# Fitting a minibinder to an acidic surface with oily patches

How does a small protein grip a surface where hydrophobic patches sit among acidic side chains and exposed backbone? Covering the oily parts is favorable, but any polar group buried along the way needs a partner to replace the water it loses. That is the problem posed by our target, a septum formation-related domain-containing protein from Actinomycetes.

Target sequence: MARSTPTVAVTRAVVTSAALALALTGCSTVEDLFGNDDEGNEVERDEETDAVTEAVENAGIFNIQVGDCIGSFAPDDGGMVETVDMFPCEQEYEQQIFLITQISGDELPDDETLEQQVVDECVPAFEEFVGTPYGETSLRINYLSPSPESWEDDDRDIVCTAYDPEGPLTGSLEGSER

The binder has 63 residues and meets the target mainly through its N-terminal loop and first helix.

Starting binder: QAYNQNDSYPEQLSLDLTYLSNQLEKIIKDFIKSGGKDPEKTKKKYEKTLKEYEKYKKLYEEQ

In silico complex, binder last:
Amino acid sequence: MARSTPTVAVTRAVVTSAALALALTGCSTVEDLFGNDDEGNEVERDEETDAVTEAVENAGIFNIQVGDCIGSFAPDDGGMVETVDMFPCEQEYEQQIFLITQISGDELPDDETLEQQVVDECVPAFEEFVGTPYGETSLRINYLSPSPESWEDDDRDIVCTAYDPEGPLTGSLEGSER
Amino acid sequence: QAYNQNDSYPEQLSLDLTYLSNQLEKIIKDFIKSGGKDPEKTKKKYEKTLKEYEKYKKLYEEQ
């Protein structure tokens, strides 16, 4: 039974995009594999900034990047998130991604260990991205993490997002000191 | 390909309780490391953080 999937390579490609460039000989096959496995609608991005330029419903979750302004997570029956709405940051959105980082090790941590790592990683990154210490703002942190199922598919990501419990946001939080 | 969702209200409260617990521990560790400097400032910071922790703990327990 195959435990790994090509999607682990896609996840790692955000960090090691040079490795994907080296697999040029099977471009149509490799690109079809990544594209065929993506759920959801295509994302329009500015070529210079990578900023989302048009709102899109149900973008595949692997299209996310740091800085993206997104809707609420919409879990399936198993509590898993496969898609997310994405917006230009100038529009209203629910949360902004400020860090994507990886869990190391051979086993999915238990919930308490994982939550501690999320705090250890997301809280300093929040201050770096926003410009305000987490304890000095009304903004809060959400996160995505691997499930047992996605872990078997080589998902190792922690995704940190910032949101406002009082309502939707508009404008990028980066450097805003909000 | 899917992530585990952690944005329910109890999970948001749990994350902040973990954060505040870390802050309480750090306040004490920093005070000890300094050799006990500025005890009134440390007390104020600890009490403010503890009040916040207790607020979120109450909210969490109401879930």

Every structure and outcome here is a computer prediction, with no experiment to confirm it. Each mutant is built on the best design so far, the incumbent, and compared with it.

## 1. Q5N and Q12R

Would the binder hold on more firmly with Q5N and Q12R? Yes, the prediction is a firmer hold, and this mutant becomes the incumbent.

In the loop, the shorter N5 keeps a backbone hydrogen bond with the target's G79 and trades contact with P75 for M80. On the helix, R12 still lies against the target's Y163 but gives up glutamine's hydrogen bonds, while the binder's D7 gains one to target N142. Either mutation could account for the gain.

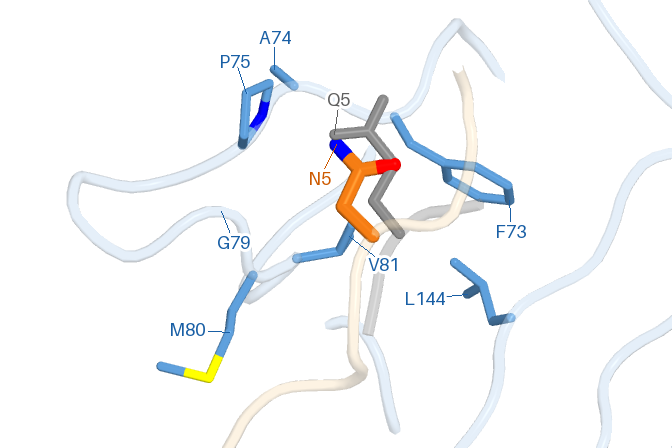
Q5N near target P75, G79, M80 and V81, with the old side chain gray, the new one orange and target residues blue. In every panel, a dashed line is a polar contact in that particular model; the text follows the consensus of the predictions, so the two can differ.

## 2. N6M and R12K

What do N6M and R12K do to binding strength? Predicted strength falls sharply.

In the incumbent, N6 hydrogen-bonds to the target's S145 and touches its Y143, while R12 rests on target Y163. Methionine cannot reproduce the amide's hydrogen bonding, which may matter, but the mutant cannot be placed reliably enough to tell.

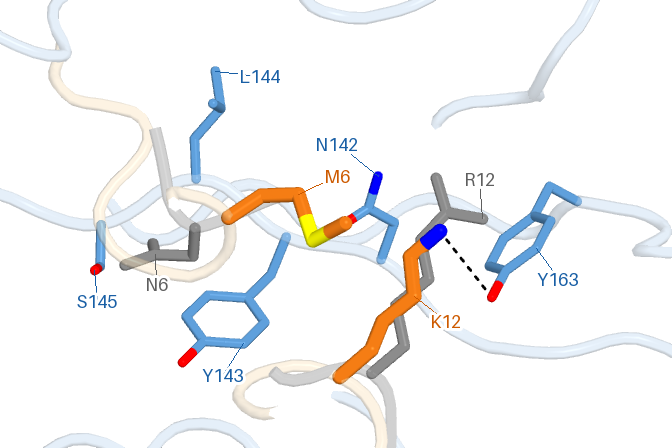
N6M and R12K beside target N142, Y143, S145 and Y163.

## 3. N5Y and S14L

Where does the mutant with N5Y and S14L rank against the incumbent? Below it in predicted binding.

Y5 reaches the target's F73, P75, N142 and L144, yet its loop neighbors lose interactions, including the backbone pairing of N4 with target S145. L14 also forfeits serine's hydrogen bond to target E115. The ring's new contacts may not repay those losses.

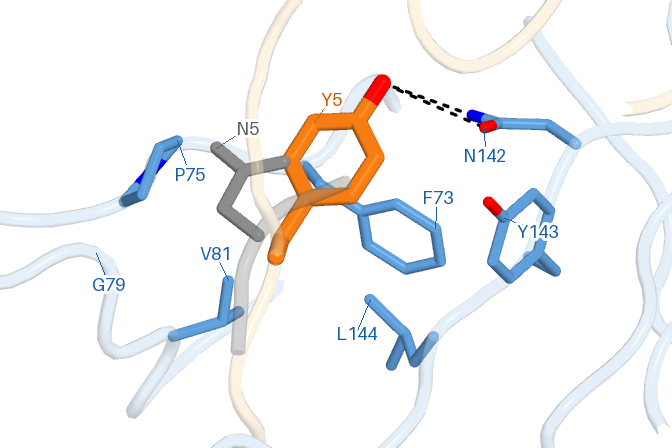
N5Y among target F73, P75, N142 and L144.

## 4. A2K and N4F

Would A2K and N4F give a firmer grip? No, the modelled grip is weaker.

The binder shifts. K2 forms a salt bridge with the target's D155 and takes over contacts with target I61 and F62 from the binder's Y3. F4 pairs its backbone with target G79 instead of S145. The loop seems to have slipped by one residue into a less favorable arrangement.

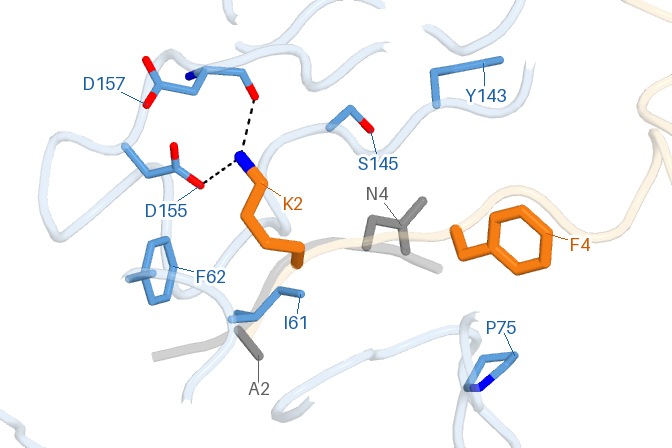
A2K and N4F with target I61, F62, P75, S145 and D155.

## 5. T18M and Y19W

How do T18M and Y19W affect binding strength? The computed strength drops a long way.

Both helix positions stay against the target around V119, but M18 lacks threonine's hydrogen bond to target E115, and W19 lacks tyrosine's to the backbone of target G135. Extra bulk appears a poor substitute for these hydroxyls, though their separate worth is unknown.

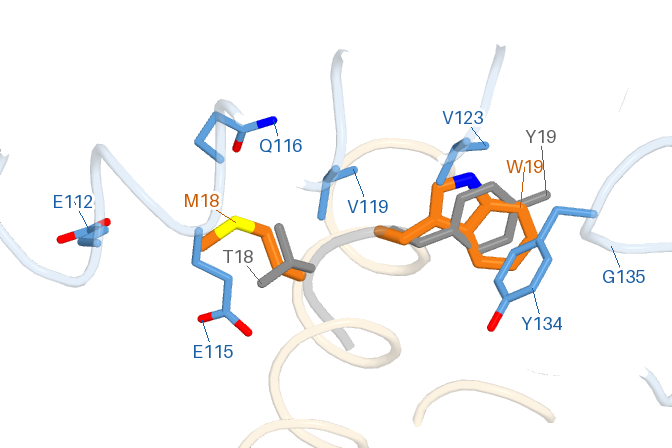
T18M and Y19W facing target E115, V119, V123, Y134 and G135.

## 6. Y3W and N6V

How does the mutant with Y3W and N6V compare with the incumbent? About level in predicted binding, so the incumbent stays.

Y3 normally sits in a pocket lined by the target's I61, F62, L144 and V159, and hydrogen-bonds to its D157. W3 only grazes target P165, V6 finds no steady partner, and the loop loses backbone hydrogen bonds. These contacts do not explain the even result.

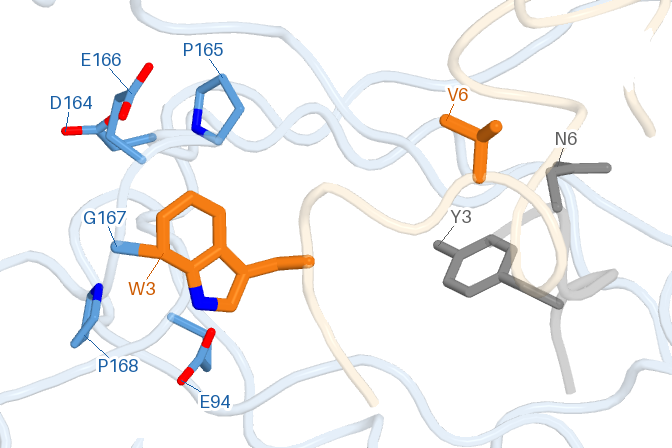
Y3W and N6V near target D164, P165 and E166, with the old binder laid onto the new pose.

## 7. Y3L and D16L

Would the binder cling more tightly with Y3L and D16L? No, it is predicted to hold far less tightly.

The mutations remove the ring and hydroxyl of Y3, along with the carboxylate through which D16 engages the target's R140 and Y134. Leucine can replace none of that polar chemistry. This is a plausible cause, though no dependable structure emerges to check it.

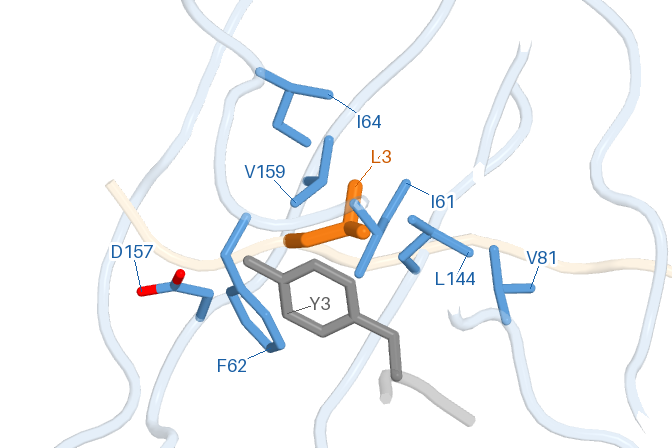
Y3L laid onto the earlier design's pose, among target I61, F62, L144 and D157.

## 8. N4Q

What is the impact of N4Q on binding strength? Predicted strength rises, and the mutation is carried forward.

Q4 preserves the backbone pairing with the target's S145 and the contact with S147, and adds a hydrogen bond to the backbone of target G79. With only one mutation, the credit is clear. The extra methylene probably lets the amide reach across to another target loop.

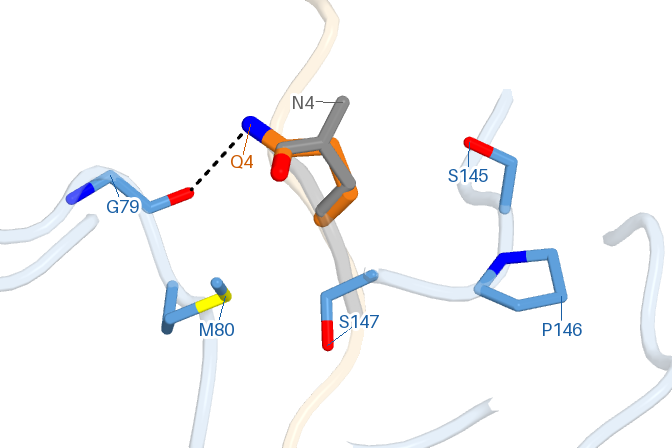
N4Q with target G79, M80, S145 and S147.

## 9. Q1K and Q4L

Where do Q1K and Q4L place the binder? Far below the incumbent in modelled binding.

L4 keeps the backbone pairing with the target's S145 and touches M80, but has no amide to offer target G79. K1 stays on target F62 and exchanges a hydrogen bond to D153 for one from its backbone to target E39. Losing either glutamine's polar link could contribute.

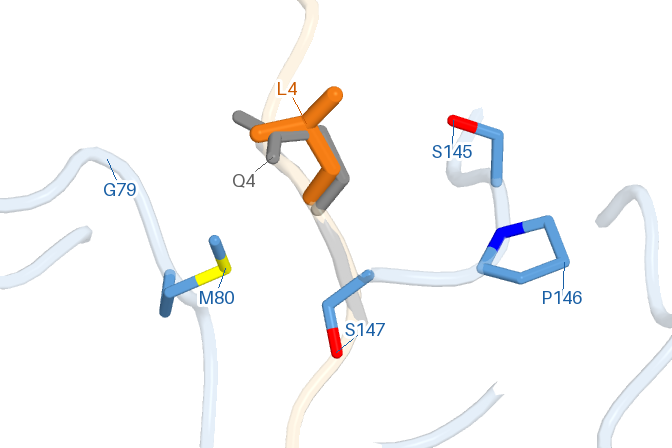
Q4L beside target G79, M80, S145 and S147.

## 10. R12N and L15V

Would R12N and L15V tighten the hold? No, the predicted hold is much looser.

L15 nestles among the target's V118, V119, I141 and Y143, whereas the shorter valine reaches only I141 and Y143. N12 hydrogen-bonds to target N142, but the binder's D7 loses its own bond to that residue. An underfilled hydrophobic patch is a likely part of the problem.

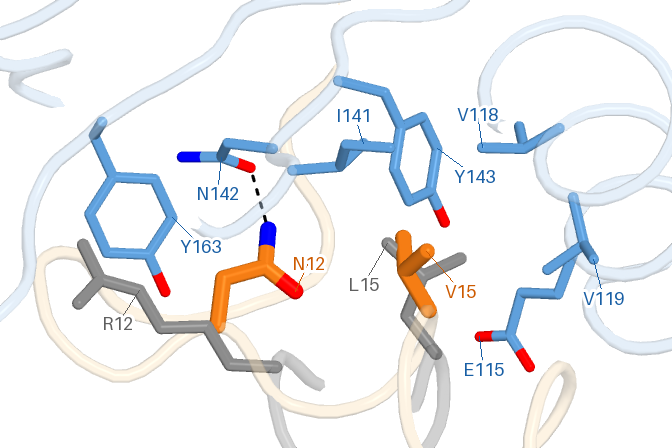
R12N and L15V with target V118, V119, I141, N142 and Y163.

## 11. Q4T and L15H

What happens to binding strength with Q4T and L15H? It is computed to fall steeply.

The mutant has no trustworthy placement, so only the old contacts offer clues. Threonine is probably too short to copy the bond from Q4 to the target's G79, and histidine brings a polar ring to the oily patch around target V118 and I141.

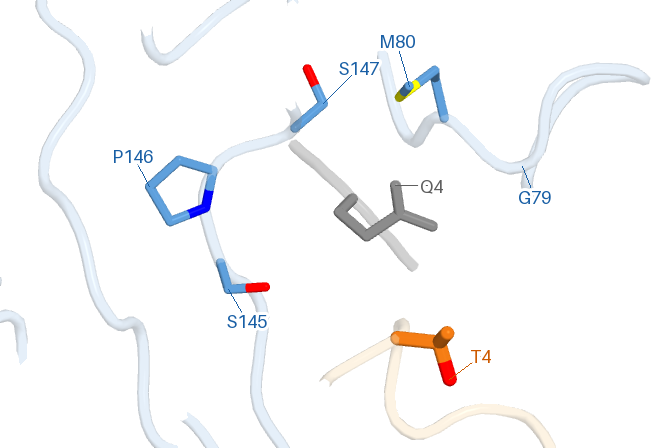
Q4T laid onto the earlier design's pose, near target G79, S145 and S147.

## 12. N5I and Y19D

How does the mutant with N5I and Y19D rank? Far beneath the incumbent in predicted binding.

Its position on the target is uncertain. In the incumbent, N5 touches the target's P75 and V81, and Y19 covers target V119, V123 and Y134. Aspartate would strip away that cover and add negative charge near an acidic protein, although isoleucine may share the blame.

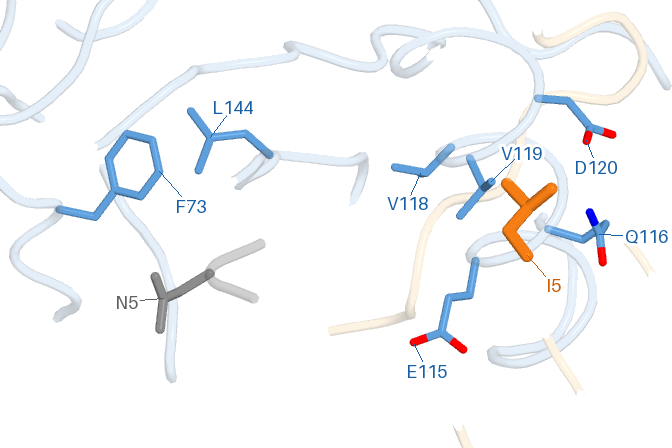
N5I laid onto the earlier design's pose, with target F73, E115, V119 and L144.

## 13. Y3F and S14T

Would the binder hold more firmly with Y3F and S14T? No, less firmly, according to the prediction.

T14 retains the hydrogen bond to the target's E115. F3 occupies the same pocket as tyrosine but cannot hydrogen-bond to target D157. That points toward the missing hydroxyl, though the binder's N6 and R12 also lose hydrogen bonds and neither mutation is tested alone.

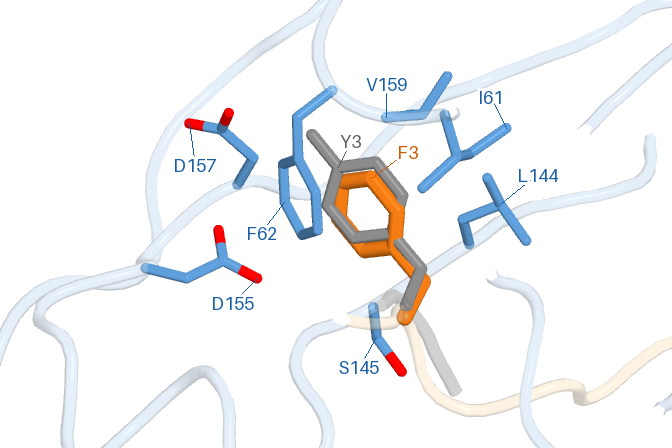
Y3F among target I61, F62, L144, D157 and V159.

## 14. Y3R

How does Y3R change binding strength? Predicted strength decreases.

R3 forms salt bridges with the target's D155 and D157 and still lies against I61, F62 and L144, but no longer touches target V159. Matching the charges is apparently not enough. A flat ring may fill this partly oily pocket better, and arginine is costly to pull out of water.

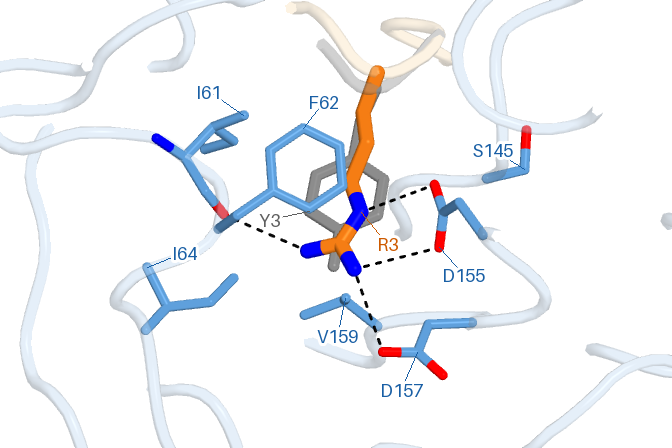
Y3R with target I61, F62, D155, D157 and V159.

## 15. Q4H and R12K

Where does the mutant with Q4H and R12K stand? Far below the incumbent in computed binding.

H4 merely brushes the target's L144 and S145, without glutamine's bonds to target G79 and S145. K12 touches target N142 and Y163 but loses arginine's hydrogen bond to the latter. Both mutants containing R12K fare badly, yet each also disturbs the loop, so lysine's part is unresolved.

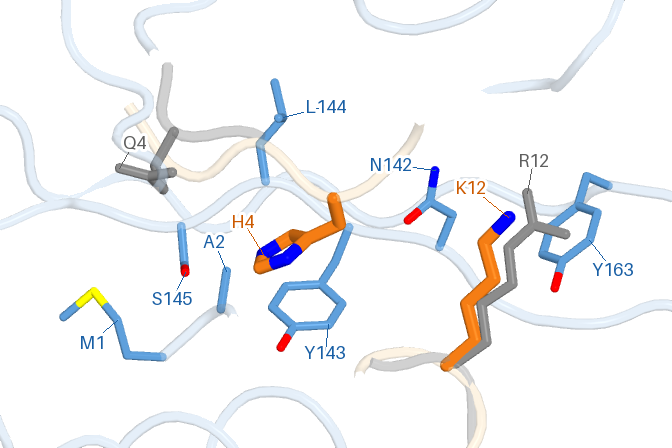
Q4H and R12K near target N142, L144, S145 and Y163, with the old binder laid onto the new pose.

## 16. A2V and Y3A

Would A2V and Y3A secure a firmer grip? No, the expected grip is far weaker.

V2 keeps alanine's contacts with the target's M80 and E82. A3, however, makes only glancing contact and loses the backbone pairing with target V81, while the binder's Q4, N6 and R12 shed hydrogen bonds. Emptying the tyrosine pocket seems the likelier cause.

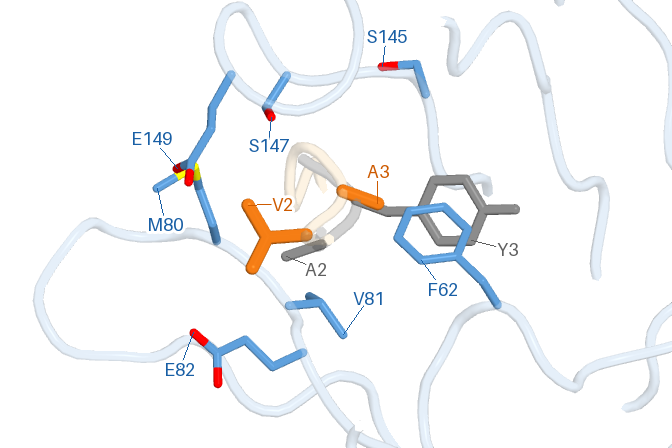
A2V and Y3A beside target F62, M80, V81 and E82.

## 17. Q1G and L15F

What do Q1G and L15F do to binding strength? Predicted strength increases, making this mutant the incumbent.

F15 keeps leucine's hydrophobic partners and extends to the target's C122, V123 and Y134, though the backbone bond to target E115 goes. G1 only skims target F62 and D153, and the loop's hydrogen bonds rearrange. Fuller packing by the ring is an appealing explanation, but glycine may contribute too.

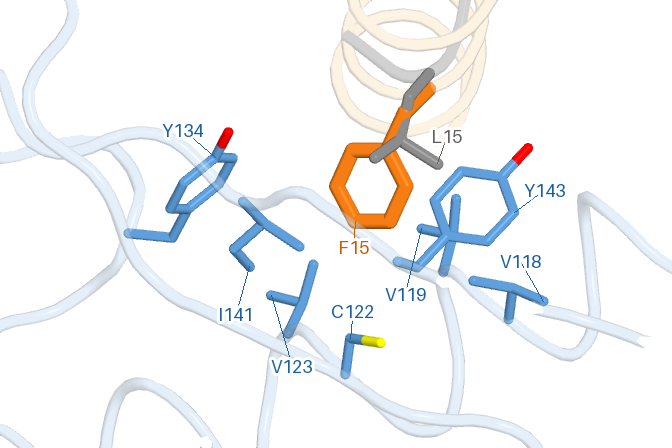
L15F among target V118, V119, C122, V123, Y134, I141 and Y143.

## The resulting design

The best design carries Q1G, N4Q, Q5N, Q12R and L15F. Its predicted binding is far better than the starting binder's, and its interface is modelled with confidence.

Final binder: GAYQNNDSYPERLSFDLTYLSNQLEKIIKDFIKSGGKDPEKTKKKYEKTLKEYEKYKKLYEEQ

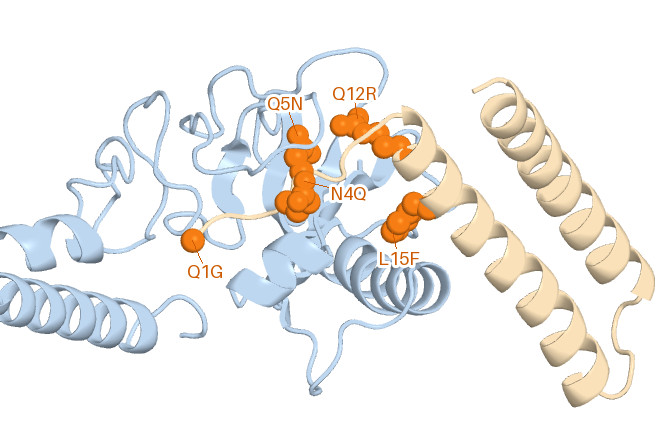
The whole final complex, with the target pale blue, the binder pale orange and side chains that differ from the start as orange spheres.

## What this target wants

The predictions favor aromatic anchors in both the binder's loop and its first helix. At position 3, tyrosine combines a ring for the pocket around the target's F62 with a hydroxyl for its D157. Arginine does worse, as do mutants carrying phenylalanine, leucine or alanine, while one carrying tryptophan draws level for unclear reasons. At position 15, the evidence leans toward a large hydrophobic side chain such as phenylalanine, and away from small or polar ones.

Around these anchors, the favored side chains are polar. Glutamine at binder position 4 reaches the target's backbone at G79 and is the only improvement isolated on its own; N5 and R12 arrive as a pair. The best design also keeps binder N6 bonded to target S145, S14 and T18 to target E115, D16 to target R140, and Y19 to the backbone of target G135, with its ring against the neighboring hydrophobic surface.

Most mutations come in pairs, so individual preferences remain tentative. On the whole, the predictions argue against shrinking the anchors, trading hydrogen-bonding groups for plain hydrophobic bulk, or adding positive charge to the loop simply because the target is acidic.